User: How can a nanobody grip a surface where acidic side chains sit among valines and aromatic rings, with arginines nearby? The target is a DUF7674 family protein from Rhodobacterales.

Target: MAFGDLEDVEEVQEVQDIVEMYEDFREQYPELTKIADAVHVAVWDRVDEAIYCWFESLAEALNRQIGLADRNIDFTSVFSFFDGKYRKGSKDVKDCIDVSFVENLFWRVRQEDAAPVWDLLPEHLQELYLGFHGRPPPNGLA

Starting nanobody: QVQLVESGGGLVQAEGSLRLSCLVSGDIVSRSSLGWYRQAPGKQREFVARINFLGRTDYADSVRGRFTISKDNSKKTLYLQMGSLQPEDTAVYYCRLVFRGNYWGQGTQVTVSS

The two are predicted to dock like this:
């Protein structure tokens, strides 16, 4: 394939099943969505651009919240949402949850902050994380 | 759809240096999470370095202080500057990019002789 297909990257259509997951999440978790959107638009022009990558923005937003003393995030609910979408989802949805969301959880999160949140992650999602990272968090700390 | 082409591998003596490059098809380097991974014969692929979509870098403990990941958005290229190379750094090095999918290059061999 020749290098001259650069314009095709900008014309890639969003996968509808992933768009549905994105829209369901935004409806169910509006406050967390605001935080994730702020991360996403630091790089992308619009919140609805590169929706596959939006789940990486969500993971980054969650990572920033994990150590906060006054956090109001129901991690059990959020993780259950993705567990349900994973179990019922298409190959594209499964890949998005695995690569964009789960893989990016816990980067630069201290063990004492990550451990109780890790315990809330359903077994299927823990298995995805371990399959890529080879170990439980922490990852990426100096 | 997205293609990654690694270059810059080769044979180098211990304590030497080498710079790997990864050319990315498409103008997406500035907006994507990118990384370097490596695999030695008979071993599992292991993380080496990443630069996430926000520009933050992370390194495996085994390379921290010796390797530097960087990118040049205008050249659509990811780099890995490897210094103080040791025989245990011998591996095939893979470029990886996440953009509406997970993309891997075909790898470039690095061999460090003692």
């Amino acid at each position: 394939m020749a290098f001259g297909d650069l314009e095709d990257v900008e014309e890639v259509q969003e996968v509808q099943d992933i768009v549905e997951m994105y829209e369901d999440f935004r409806e169910q978790y509006p406050e967390l969505t605001k935080i994730a959107d702020a991360v996403h638009v630091a790089v992308w022009d619009r919140v609805d651009e590169a929706i596959y990558c939006w789940f990486e923005s969500l993971a980054e937003a969650l990572n920033r919240q994990i150590g906060l003393a006054d956090r109001n995030i129901d991690f059990t609910s959020v993780f259950s949402f993705f567990d349900g979408k994973y179990r019922k989802g298409s190959k594209d949805v499964k890949d998005c949850i695995d690569v964009s969301f789960v893989e990016n959880l816990f980067w630069r999160v201290r063990q004492e902050d990550a451990a109780p949140v890790w315990d809330l992650l359903p077994e299927h999602l823990q298995e995805l994380y371990l399959g890529f990272h080879g170990r439980p968090p922490p990852n990426g700390l100096a | 759809q997205v293609q990654l082409v690694e270059s810059g591998g080769g044979l180098v003596q211990a304590e030497g240096s080498l710079r790997l490059s990864c050319l990315v098809s498409g103008d997406i380097v500035s907006r994507s999470s990118l990384g370097w991974y490596r695999q030695a014969p008979g071993k599992q692929r292991e993380f080496v370095a990443r630069i996430n979509f926000l520009g933050r870098t992370d390194y495996a403990d085994s390379v921290r202080g010796r390797f530097t990941i960087s990118k040049d958005n205008s050249k659509k290229t990811l780099y890995l500057q490897m210094g103080s190379l040791q025989p245990e750094d011998t591996a095939v090095y893979y470029c990886r990019l996440v953009f509406r999918g997970n993309y891997w290059g075909q790898g470039t061999q690095v061999t460090v002789s003692s």

Advisor: It has to cover nonpolar patches while finding partners for the charges it buries. All structures and effects on binding here are computed predictions, not measured results. Numbering runs sequentially along each chain, without an antibody scheme.

User: The first trial changes the binder's phenylalanine 53 to tyrosine, in CDR2. Is that beneficial, detrimental or neutral?

Advisor: Predicted detrimental. Phe53 lies against the target's Val39, Val43, Glu56 and Ser57. Tyrosine hydrogen-bonds to Ser57 but leaves Val39, and the binder's Arg100 loses target Val12. The new bond apparently does not repay those losses.

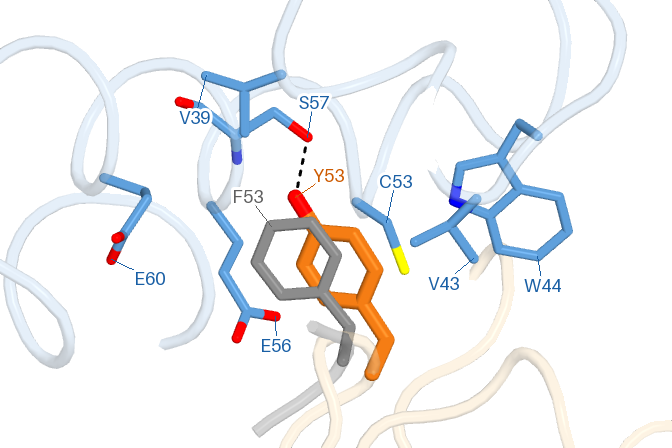
Phenylalanine 53 to tyrosine near target Val39, Val43 and Ser57, with the old side chain gray, the new one orange and target residues blue. In every panel, a dashed line is a polar contact in that particular model; the discussion ignores those that don't recur across predictions.

User: Is aspartate 58 to asparagine, in CDR2, likely to strengthen binding?

Advisor: No, it is predicted to be neutral. The amide keeps contact with target Trp107 and trades a salt bridge with Arg108 for a hydrogen bond to the Gly140 backbone, plausibly an even exchange.

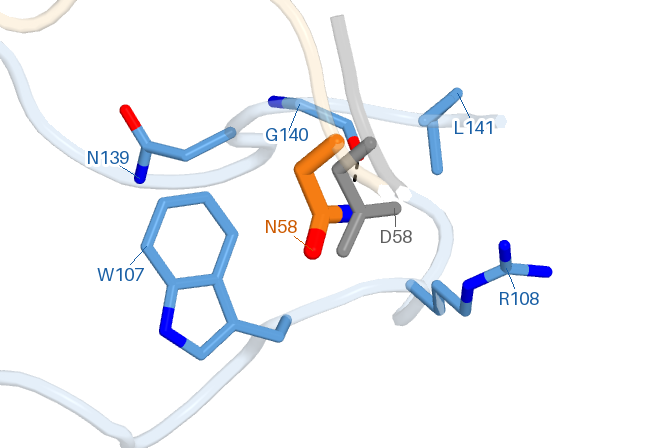
Aspartate 58 to asparagine beside target Trp107, Arg108 and Gly140.

User: Compare the baseline, the best design so far, with arginine 50 to glutamate plus threonine 57 to aspartate. Which binds more tightly?

Advisor: The baseline, by a wide predicted margin. In CDR2, Arg50 hydrogen-bonds to target Asn104 and rests on Trp107, while Thr57 makes a backbone hydrogen bond with Arg108. The variant cannot be placed reliably. Added negative charge near target Glu56 may hurt, but the mutations cannot be judged separately.

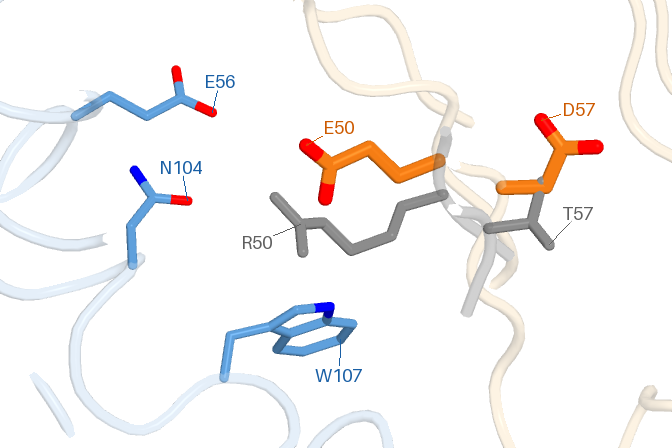
Arginine 50 to glutamate and threonine 57 to aspartate, with target Glu56, Asn104 and Trp107.

User: How would you label serine 33 to isoleucine in CDR1, with glycine 101 to serine in CDR3?

Advisor: Strongly detrimental, in the prediction. Ser33 hydrogen-bonds to target Glu56, and Gly101 only grazes target Tyr52. No dependable binding geometry emerges for the variant. Isoleucine cannot supply that side-chain bond, and serine may restrict the loop, so either could be responsible.

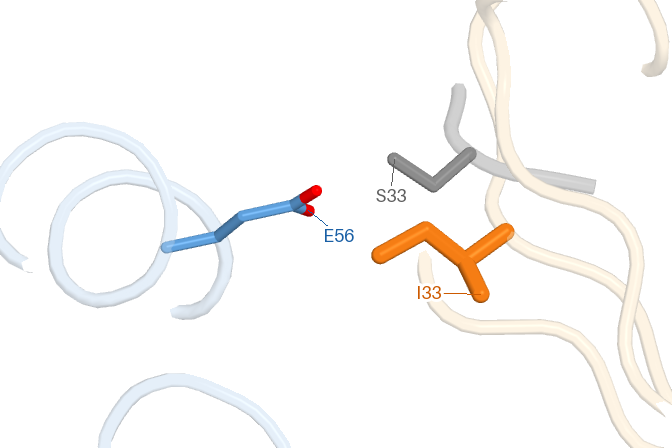
Serine 33 to isoleucine beside target Glu56.

User: Should arginine 56 to aspartate with aspartate 58 to glutamate strengthen binding?

Advisor: Yes, it is expected to, and this CDR2 pair becomes the baseline. Arg56 pairs with target Glu60 but sits near the like-charged Arg108. Asp56 reverses this, bridging to Arg108 while lying near Glu60. The longer Glu58 keeps the existing bridge to Arg108 and also lies against it. Surrounding that arginine with acids seems favorable, though neither mutation is isolated.

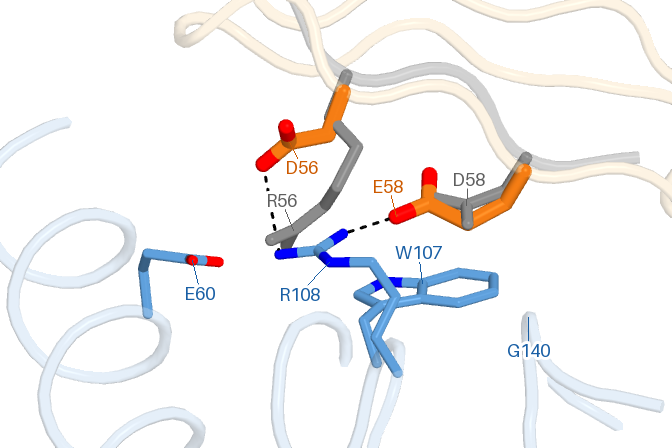
Arginine 56 to aspartate and aspartate 58 to glutamate, with target Glu60, Trp107 and Arg108.

User: Which binds more tightly, the baseline or leucine 54 to alanine in CDR2?

Advisor: The baseline is predicted to. Leu54 leans on target Glu60, whereas alanine finds no lasting partner. The nanobody shifts, its framework moving from target Phe3 to Leu6. Leucine's reach may help hold the orientation.

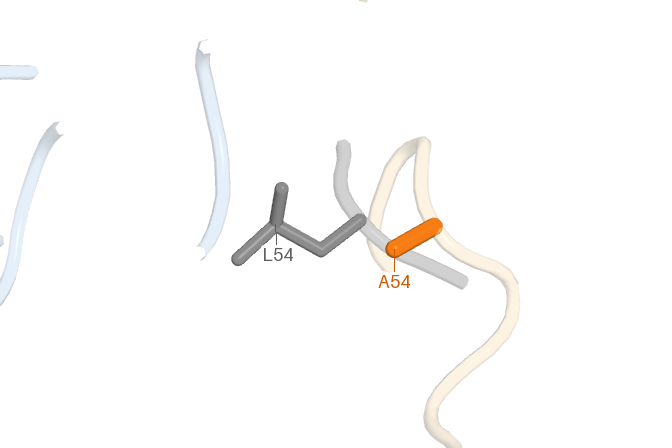
Leucine 54 to alanine, with the old binder laid onto the new pose and no target residue close enough to draw.

User: What label fits leucine 54 to phenylalanine, with asparagine 102 to aspartate in CDR3?

Advisor: Markedly detrimental, as modelled. Phe54 adds target Val39 and Val43 to the Glu60 contact, while the binder's Phe53 loses Val39. Asp102 touches target Val99, as asparagine does. The neighboring rings may compete, or the new charge may suit the area near target Asp95 poorly.

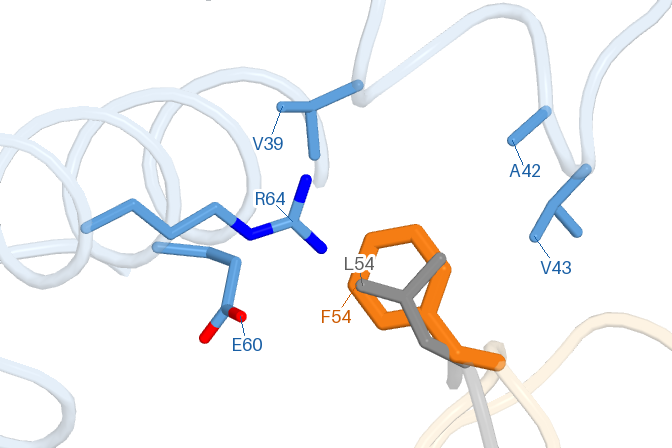
Leucine 54 to phenylalanine near target Val39, Val43 and Glu60.

User: Is asparagine 102 to tyrosine likely to strengthen binding?

Advisor: No, the prediction is neutral. Tyrosine keeps target Val99 and reaches Asp95, touching it and forming a hydrogen bond. Other contacts rearrange, with the binder's Phe47 moving from target Trp107 to Phe132, so gains and losses may cancel.

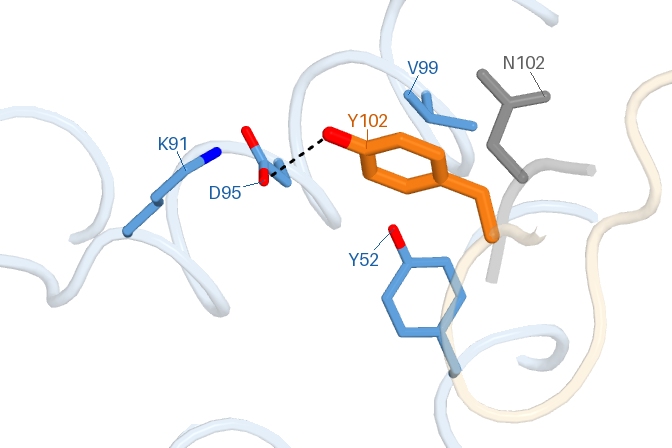
Asparagine 102 to tyrosine beside target Asp95 and Val99.

User: Between valine 98 to isoleucine, in CDR3, and the baseline, which binds more tightly?

Advisor: Neither; the predictions look equivalent. Isoleucine retains target Val99 and adds Tyr52. This nonpolar patch seems to accept the extra carbon without rewarding it, and valine stays.

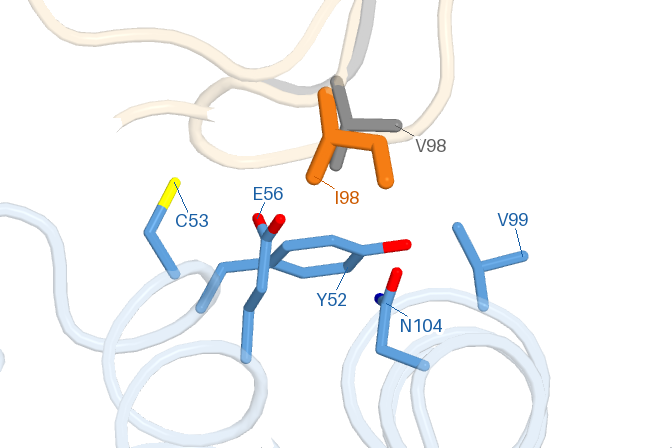
Valine 98 to isoleucine near target Tyr52 and Val99.

User: Is phenylalanine 53 to glycine with asparagine 102 to tyrosine beneficial, detrimental or neutral?

Advisor: Predicted beneficial, and both mutations enter the baseline. Gly53 gives up the ring's contacts and merely brushes target Val43, while the binder's Leu54 moves from target Glu60 to Val43. Tyr102 again engages target Asp95 and Val99, and framework Tyr37 gains a hydrogen bond to target Glu103. Since Tyr102 alone looks neutral, glycine appears to make the difference, at least in this pairing, perhaps by letting leucine settle on nonpolar surface.

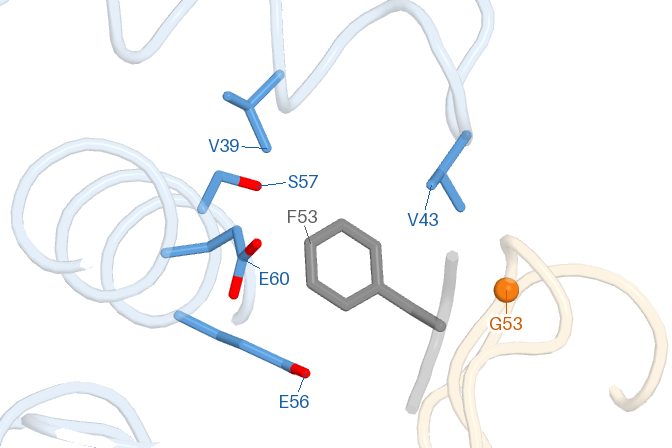
Phenylalanine 53 to glycine near target Val39, Val43 and Glu56.

User: Would leucine 54 to arginine with tyrosine 102 to isoleucine strengthen binding?

Advisor: No, it is predicted to weaken it. Leu54 now covers target Ala42 and Val43; arginine keeps Val43 but brings positive charge near Arg64. Ile102 adds target Tyr52 but cannot hydrogen-bond to Asp95. The binder's Arg31 also loses its bridge to target Asp45. Repulsion and lost polar bonds could both contribute.

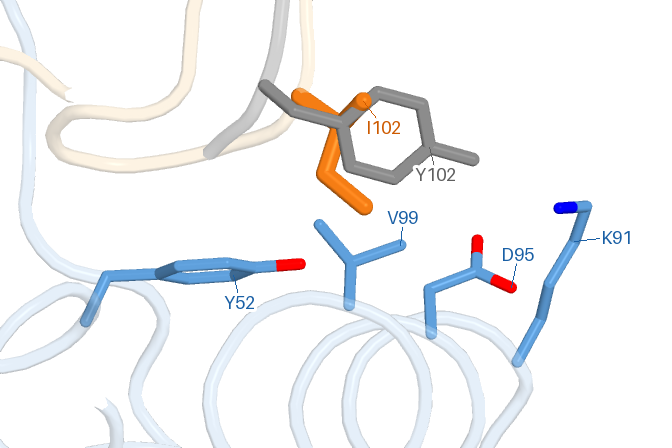
Tyrosine 102 to isoleucine among target Tyr52, Asp95 and Val99.

User: Which binds more tightly, arginine 31 to histidine plus arginine 50 to serine, or the baseline?

Advisor: The baseline is far ahead in the prediction. In CDR1, Arg31 forms salt bridges with target Asp45 and Glu49. Histidine, mostly uncharged, hydrogen-bonds to Glu49 and Trp44 instead. Ser50 has no stable contact, surrendering arginine's hold on target Glu56, Asn104 and Trp107. Losing positive charge against this acidic surface is a likely cause, though each mutation's share is unknown.

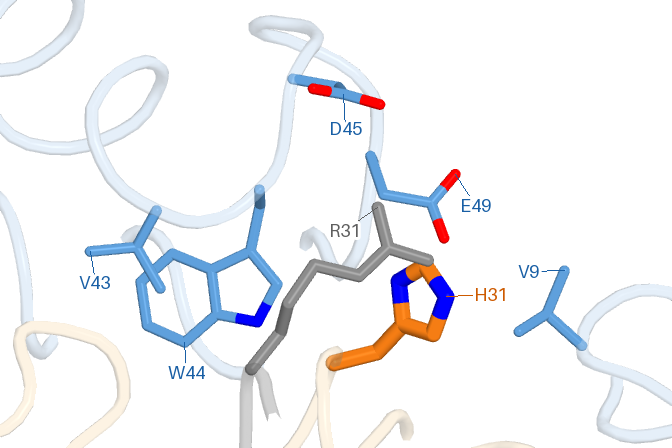
Arginine 31 to histidine near target Trp44, Asp45 and Glu49.

User: What label does serine 32 to tyrosine get, in CDR1?

Advisor: Heavily detrimental, by prediction. Serine only skims target Trp44, whereas tyrosine presses against Trp44 and Cys53. These added contacts do not explain the drop, although the ring might strain the loop.

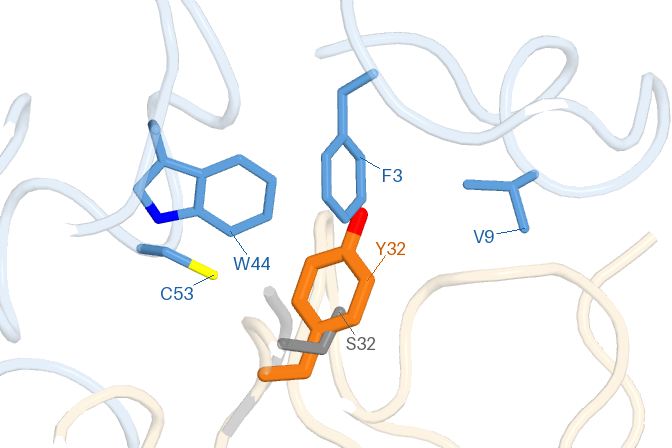
Serine 32 to tyrosine beside target Trp44 and Cys53.

User: Is arginine 100 to lysine, in CDR3, likely to strengthen binding?

Advisor: Yes, according to the prediction, and Lys100 joins the baseline. Both side chains lie against target Val12 and Glu14, hydrogen-bond to the Val12 backbone and form a salt bridge with Glu14. The contacts are unchanged, so they leave the gain unexplained.

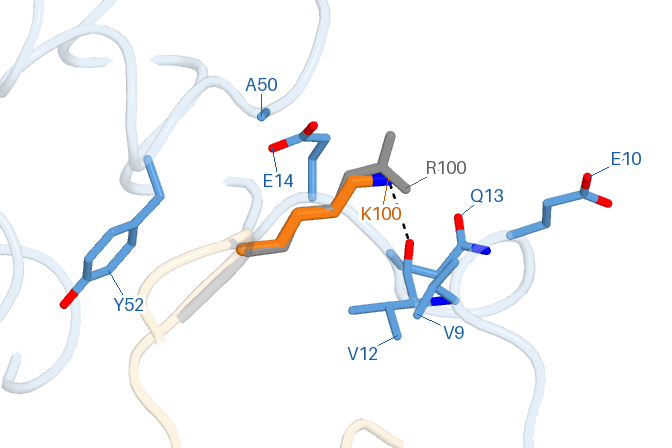
Arginine 100 to lysine beside target Val12 and Glu14.

User: Compare aspartate 56 to tryptophan with the baseline. Which binds more tightly?

Advisor: The baseline, with a large predicted advantage. Tryptophan loses the salt bridge to target Arg108 and finds no consistent replacement. The nanobody shifts, and its Ile28, Arg31 and Arg50 lose target Val9, Val43 and Trp107, respectively. A bulky neutral ring seems ill suited to this charged spot.

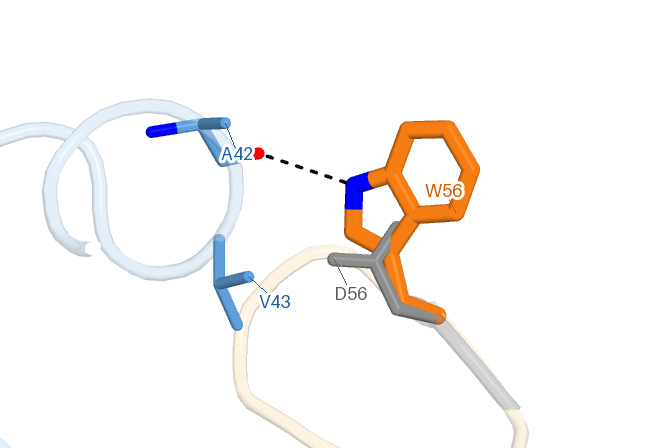
Aspartate 56 to tryptophan, with the old binder laid onto the new pose and target Ala42 and Val43 drawn.

User: Which design comes out best overall?

Advisor: The one carrying Gly53, Asp56, Glu58, Lys100 and Tyr102. It is predicted to bind far better than the start, with a confidently modelled interface.

Final nanobody: QVQLVESGGGLVQAEGSLRLSCLVSGDIVSRSSLGWYRQAPGKQREFVARINGLGDTEYADSVRGRFTISKDNSKKTLYLQMGSLQPEDTAVYYCRLVFKGYYWGQGTQVTVSS

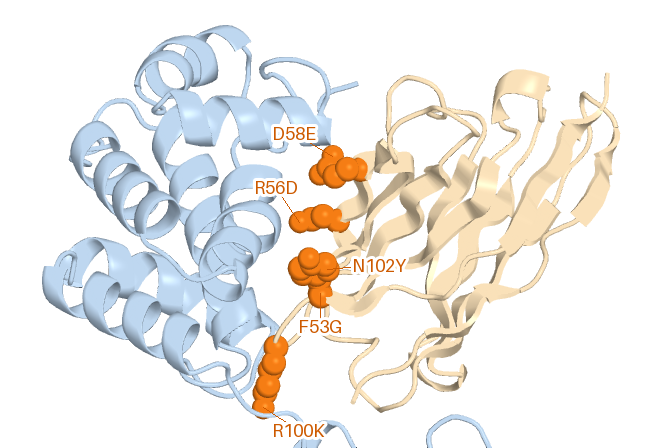
The final complex, with the target pale blue, the binder pale orange and side chains that differ from the start as orange spheres.

User: What does this target want from a binder?

Advisor: The predictions favor charges matched locally. The binder's Arg31, Arg50, Arg96 and Lys100 meet the target's acids: Asp45 and Glu49, Glu56, Glu103 and Glu14, respectively. Target Arg108 is best served by acids at binder positions 56 and 58. The binder's Ser33 and Tyr102 offer hydroxyls to target Glu56 and Asp95.

Nonpolar contacts complete the interface: binder Leu54 on target Ala42 and Val43, Phe47 on Trp107 and Phe132, Val98 on Tyr52, and Phe99 on Trp44. Glycine at 53, accompanied by Tyr102, is favored over a ring.

The predictions argue against tyrosine at binder positions 32 and 53, alanine at 54 and tryptophan at 56. With less certainty, because those mutations come in pairs, they also discourage removing Arg31, Ser33 or Arg50, and putting phenylalanine or arginine at 54. Extra contacts alone do not reliably improve predicted binding.